# Nanobody variants against a bacterial DUF4926 domain-containing protein

The nanobody covered a surface of this bacterial DUF4926 domain-containing protein built mainly from β-strands, with loops and short helices at its edges. Acidic side chains lay there beside aromatic and small hydrophobic ones.

Target sequence: MIREHDRVVLVIDASSEGLVAGDVGTVVHIYRDGEAYEVEFTTLEGKTAAVITVEAAQVRPVGRREITHAGELASR

Starting nanobody: QLQLQESGPGLVKPSETLSLTCTVSGGFFSSSNVAWSWIRQPPGKGLEWIGHIDHSGNTNYNPSLENRVTISVDTSKNQFSLKLSSVTAADTAVYYCARGYLSSEDPEDFAYRGQGTLVTVSS

Co-folded model of the target and the binder:
Amino acid sequence: MIREHDRVVLVIDASSEGLVAGDVGTVVHIYRDGEAYEVEFTTLEGKTAAVITVEAAQVRPVGRREITHAGELASR
Amino acid sequence: QLQLQESGPGLVKPSETLSLTCTVSGGFFSSSNVAWSWIRQPPGKGLEWIGHIDHSGNTNYNPSLENRVTISVDTSKNQFSLKLSSVTAADTAVYYCARGYLSSEDPEDFAYRGQGTLVTVSS
């Protein structure tokens, strides 16, 4: 069960925000008992890059053996 | 960081139009799943959902208010607005703008909500 403050991984691209599948964000709100999430994506230096509303199927929990991978935010 | 702030007159005369603007800072305005929403709380009562607008300008209004409500968006200014016409004392409330999810009409289900502004309808 995904909870507020959990890390989640995009399973689809969010190209309008410059995000791709595999990008990791933090849940800041849970809509309708988990139908959708508000997710904040930060750059590795700590700036908010995007806040997006995703449907539950568009994210997954981080895996216990997953580590960060540096990806560059695309232009829109 | 994403913030919402209501602005507008705190006193409105009966029969006139209540007009409020929400300024959104630090946030992305064009998301397809976002409902830019207005809610209110009359004194001593629960929260009431007024309506919302999406990034394309599509609106959804509380049926009890829809005859008097107009919500609009100005993406160039990162603002959305509420107009409520023909107000009476029953429209006195704290008004909040909020960022929510298009499939939700729950007045408490918002990721971000402004601090609220009291609007009093009085002669």
């Amino acid at each position: 069960m995904i909870r507020e403050h959990d890390r989640v991984v995009l399973v689809i691209d969010a190209s309008s925000e410059g995000l791709v599948a595999g990008d990791v964000g933090t849940v800041v709100h849970i809509y309708r008992d988990g139908e959708a999430y508000e997710v904040e994506f930060t750059t590795l230096e700590g700036k908010t890059a995007a806040v997006i509303t995703v449907e539950a199927a568009q994210v997954r929990p981080v895996g216990r053996r997953e580590i960060t991978h540096a990806g560059e935010l695309a232009s829109r | 960081q994403l913030q919402l702030q209501e602005s507008g007159p705190g006193l409105v005369k009966p029969s006139e139009t209540l007009s409020l603007t929400c300024t959104v800072s630090g946030g992305f305005f064009s998301s397809s799943n976002v409902a830019w929403s207005w809610i209110r709380q009359p004194p001593g009562k629960g929260l009431e959902w007024i309506g919302h607008i999406d990034h394309s300008g599509n609106t959804n209004y509380n049926p009890s208010l829809e005859n008097r409500v107009t919500i609009s968006v100005d993406t160039s200014k990162n603002q959305f607005s509420l107009k409520l016409s023909s107000v009476t004392a029953a429209d006195t409330a704290v008004y909040y703008c909020a960022r929510g999810y298009l499939s939700s009409e729950d007045p408490e289900d918002f990721a971000y909500r402004g601090q609220g502004t009291l609007v009093t309808v009085s002669s």

All structures were computed, and the effect of each mutation was inferred from the predicted interface rather than measured. Numbering runs sequentially along each chain, without an antibody scheme. Each trial was compared with its parent, the best design up to that point, which was replaced only where stated.

## 1. R99E

In the nanobody's CDR3, R99 formed a salt bridge with target E38 and a hydrogen bond to the backbone of target V51. Glutamate here reduced predicted binding. The variant could not be placed reliably, but the reversed charge probably repelled E38.

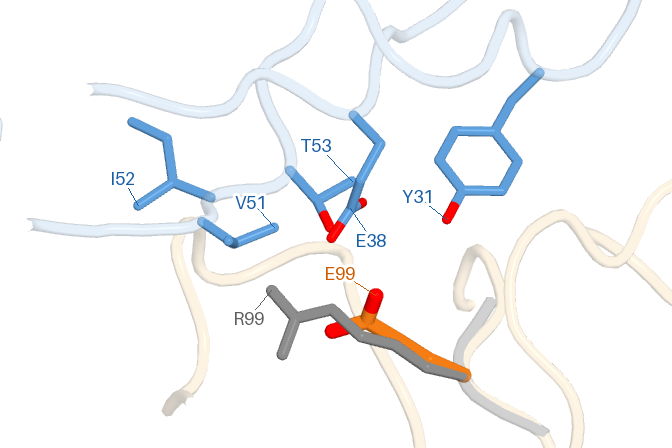
R99E overlaid on the parent's pose, with the old side chain gray, the new one orange, and target Y31, E38 and V51–T53 blue. The close-ups each come from a single predicted structure, whose polar contacts are dashed; the description keeps to bonds found in a majority of the models.

## 2. Y101P

Y101, also in CDR3, rested against target Y31, R32, A36 and T53. Predicted binding fell with proline, and the binding geometry became uncertain. Proline lacks the broad aromatic ring that likely held this patch, and may also have distorted the loop.

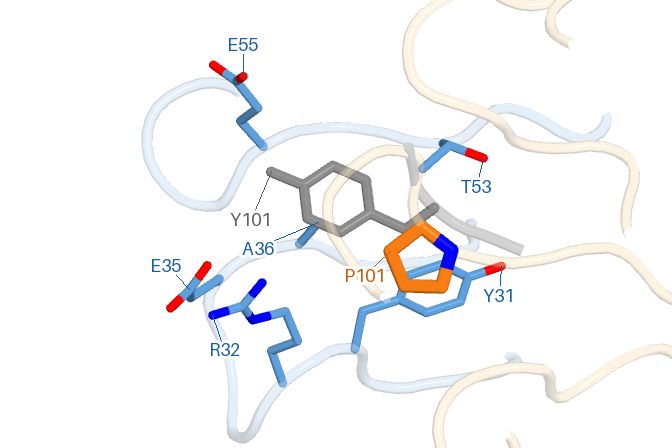
Y101P on the parent's pose, with target Y31, R32, E35, A36, T53 and E55.

## 3. Y101N, S103G and D109L

These CDR3 mutations replaced the Y101 ring, S103, whose backbone hydrogen-bonded to target R32, and D109, which touched target Y31 and hydrogen-bonded to H29 and the R32 backbone. Together they reduced predicted binding. No dependable pose emerged, and although losing the ring or the carboxylate could explain this, their effects were not separated.

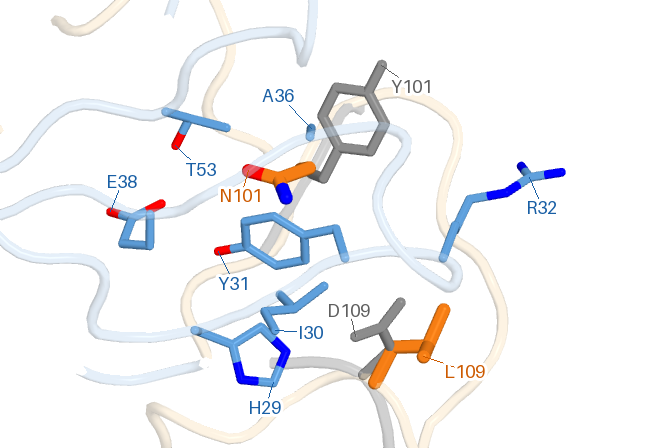
Y101N and D109L on the parent's pose, with target H29–R32, A36, E38 and T53.

## 4. G100Y

G100 in CDR3 only grazed target Y31. With tyrosine there, predicted binding was reduced and the nanobody's placement was unclear. The loop may have lacked room for a ring, or needed a backbone shape that glycine adopts easily.

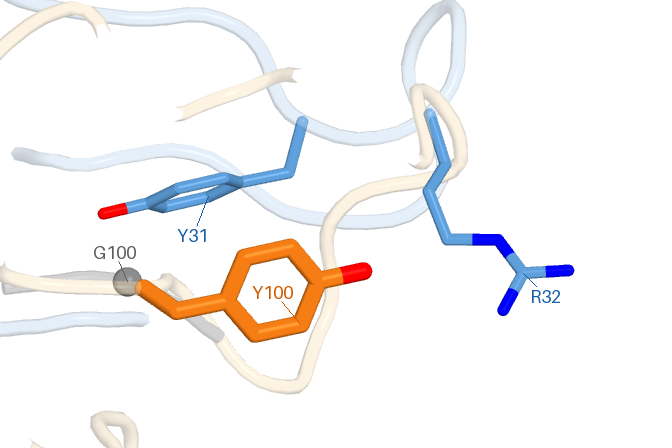
G100Y on the parent's pose, beside target Y31 and R32.

## 5. F28Y, Y101G and S103R

F28 in CDR1 lay against target E17, while nanobody Y101 and S103 engaged the region around target R32. The combination lowered predicted binding and left the new contacts unresolved. Removal of the Y101 ring was a plausible cause, given the earlier trials, but was not isolated.

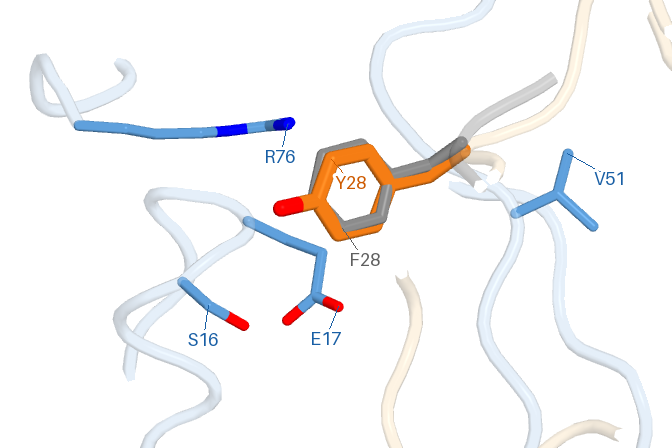
F28Y on the parent's pose, with target S16, E17, V51 and R76.

## 6. F28S, V34P and S103K

In CDR1, F28 contacted target E17 and V34 brushed target T53; in CDR3, the S103 backbone bonded to target R32. Predicted binding improved, and this variant became the parent.

K103 kept the backbone bond and added a salt bridge to target E55, which nanobody Y101 now touched too. S28 had no lasting contact, and P34 still only brushed T53. Lysine seemed suited to its acidic neighbor, but this trial alone could not assign credit.

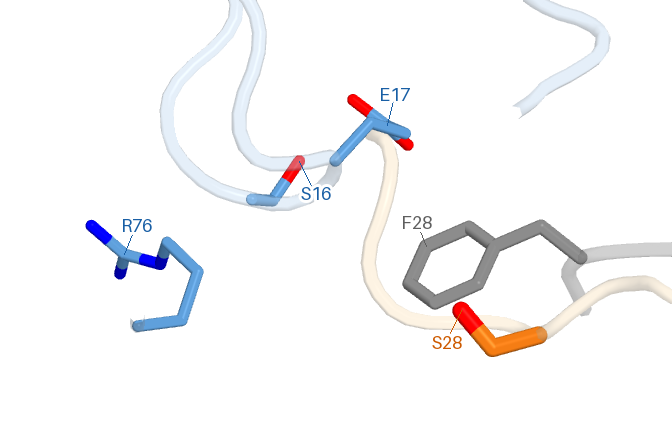
F28S with target S16, E17 and R76.

## 7. K103G

Nanobody K103 engaged target R32 through its backbone and target E55 through its charge. Glycine left predicted binding essentially unchanged, and lysine was retained. The backbone bond survived, while the salt bridge and the Y101 contact with E55 disappeared, suggesting that those two contributed little.

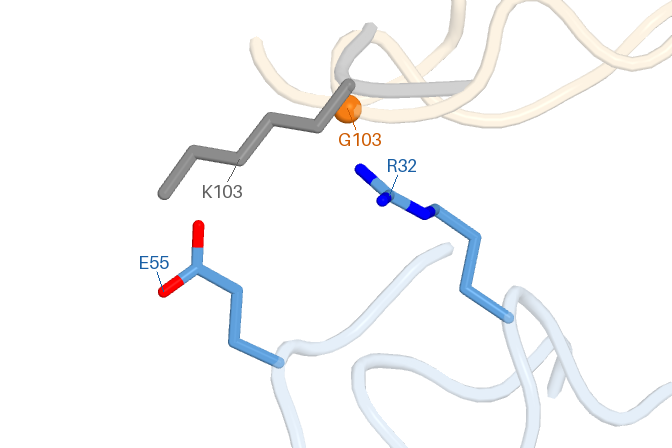
K103G with target R32 and E55.

## 8. S28F

This mutation restored phenylalanine in CDR1, where S28 had no persistent target partner. It improved predicted binding and was carried forward. F28 now lay on target A49 and A50 rather than E17, and nanobody Y101 gained a hydrogen bond to target E35. The alanines probably offered a nonpolar surface that a ring could cover and serine could not.

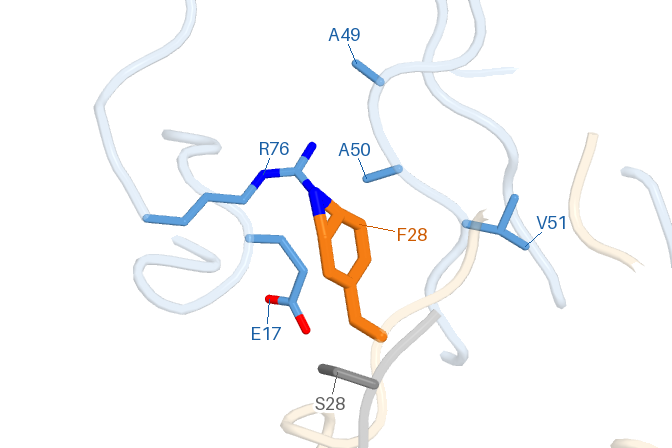
S28F with target E17, A49–V51 and R76.

## 9. S104D

S104 in CDR3 sat against target R32. Predicted binding was reduced by aspartate, which kept that contact but formed no salt bridge with the arginine. The contacts did not explain the loss.

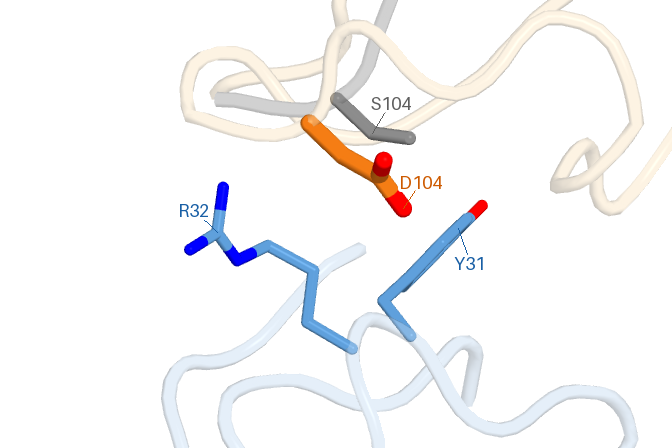
S104D with target Y31 and R32.

## 10. Y101L

Nanobody Y101 by now touched target Y31, R32, E35, A36 and E55, hydrogen-bonding to both glutamates. Leucine greatly reduced predicted binding, and no trustworthy arrangement of the complex was found. Hydrophobic bulk alone appeared insufficient for a site that used both a flat ring and polar bonds.

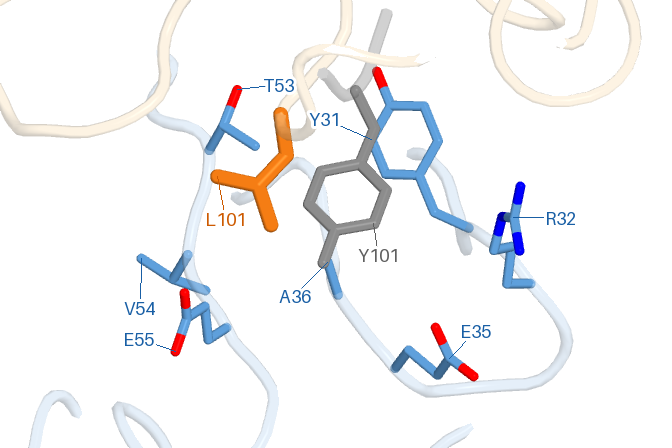
Y101L with target Y31, R32, E35, A36 and T53–E55.

## 11. F28S, S30M and K103R

In this parent, F28 covered target A49 and A50, its CDR1 neighbor S30 had no stable contact, and K103 showed only its backbone bond to target R32. Predicted binding dropped with the three mutations.

Neither S28 nor M30 settled on the target, although R103 formed a salt bridge with target E35. Uncovering the alanines likely outweighed any gain from that bridge, in line with trial 8.

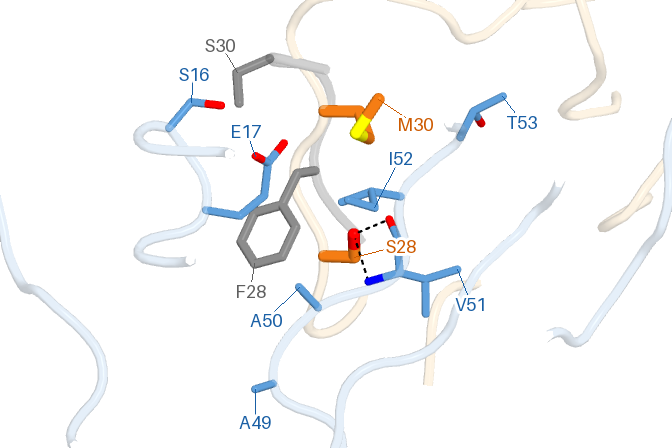
F28S and S30M with target S16, E17 and A49–T53.

## 12. P34G

P34 in CDR1 made only glancing contact with target T53. Glycine improved predicted binding, giving a new parent.

G34 itself still hardly touched T53, but nanobody F29 moved onto target A49, A50 and V51. Nanobody F28 left the alanines, and R99 lost its bond to the target V51 backbone. Glycine's flexibility probably let CDR1 present a better-placed ring to the hydrophobic patch.

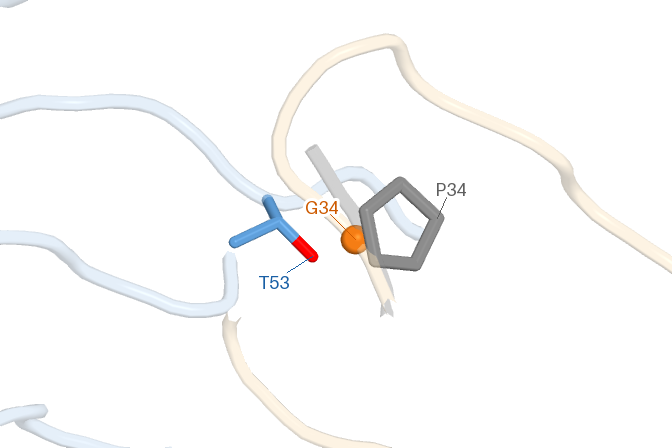
P34G beside target T53.

## 13. S31E, S104T and A111V

S31 in CDR1 touched target I52 and hydrogen-bonded to the T53 backbone. In CDR3, S104 contacted target R32, and A111 fitted against target H29 and E38. Predicted binding fell sharply.

E31 merely skimmed target E17, T104 only grazed Y31 and R32, and V111 kept H29 but not E38. Nanobody Y112 gained contact with E38, whereas framework L2 lost target V51 and F29 lost the alanines. Larger side chains may have pried apart a close fit, though no single mutation could be blamed.

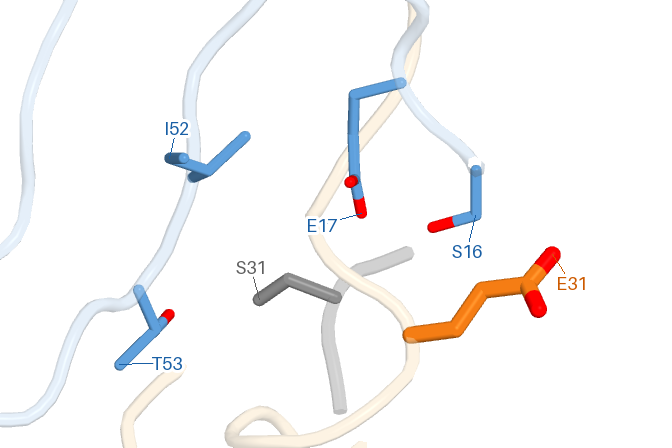
S31E with target S16, E17, I52 and T53.

## 14. D109F

D109 in CDR3 hydrogen-bonded to target H29 and the R32 backbone while resting on target Y31. Phenylalanine caused a large reduction in predicted binding. Its ring made only marginal contact with H29 and Y31 and could not replace the hydrogen bonds, which likely anchored this part of the loop.

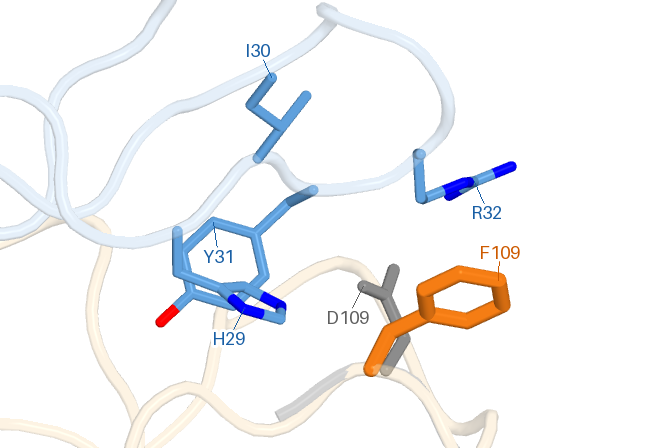
D109F with target H29, I30, Y31 and R32.

## 15. S31W

Nanobody S31 lay close to the target strand, against I52 and bonded to the T53 backbone. Tryptophan reduced predicted binding and found no stable partner.

CDR1 rearranged: F28 made a backbone-to-backbone bond with target V51 and touched target R76, while S30 met target E17. Nanobody F29 lost the alanines and L2 lost V51. The indole was probably too large for the space serine occupied.

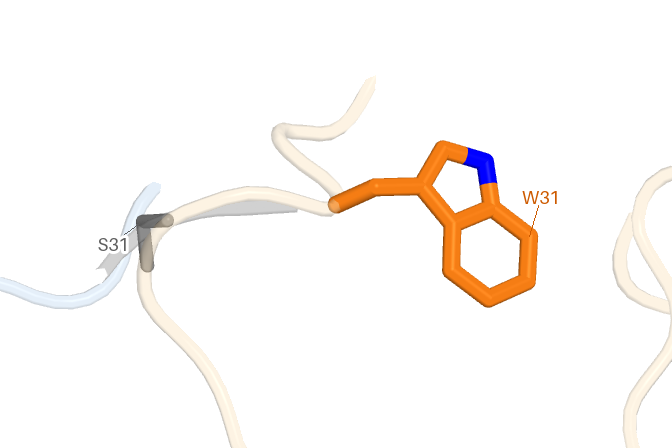
S31W with the parent overlaid on the variant's pose and no target residue near enough to draw.

## 16. F29V, S30V and N33S

In CDR1, F29 covered target T48 through V51, and S30 lightly touched target S16 and E17. N33 contacted target T53 and E55, hydrogen-bonding to the T53 backbone and Q58. The variant had reduced predicted binding.

Neither valine held a contact, and S33 kept only the backbone bond. Nanobody S31 lost its own bond to T53, while F28 reached target R76. Both lost aromatic packing and lost polar contacts may have contributed.

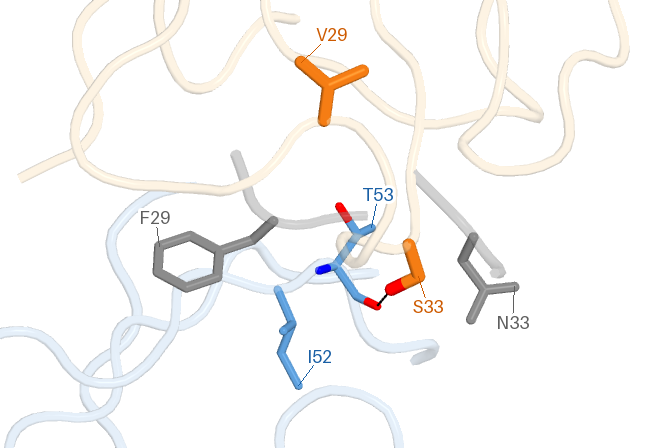
N33S and F29V with target I52 and T53, the parent overlaid on the variant's pose.

## The highest-ranked design

The variant from trial 12 ranked highest: QLQLQESGPGLVKPSETLSLTCTVSGGFFSSSNGAWSWIRQPPGKGLEWIGHIDHSGNTNYNPSLENRVTISVDTSKNQFSLKLSSVTAADTAVYYCARGYLKSEDPEDFAYRGQGTLVTVSS

It differed from the start by V34G and S103K. Its predicted binding was greatly improved, although the modelled interface was only moderately confident.

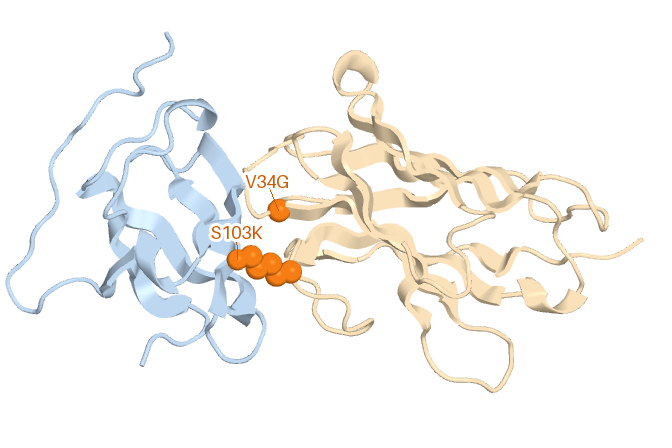
The final complex, with the target pale blue, the nanobody pale orange, and side chains that differ from the start as orange spheres.

## What this target wants from a binder

In CDR3, the predictions favored arginine at 99 opposite target E38, tyrosine at 101 for packing and hydrogen bonds to target E35 and E55, and aspartate at 109 for bonds to target H29 and R32. Position 103 tolerated glycine in place of lysine, apparently because its backbone made the lasting contact.

In CDR1, they favored a phenylalanine over target A49–V51, best supplied by F29 with a flexible glycine at 34. Small, polar S31 and N33 bonded to the target's T53 backbone, while L2 and Y112 added packing on target V51 from elsewhere in the nanobody.

The predictions argued against acidic residues at nanobody positions 99 and 104, bulky rings at 31, 100 and 109, and every replacement tried for Y101. Support for keeping N33 and A111 was less direct, since each changed only alongside other mutations.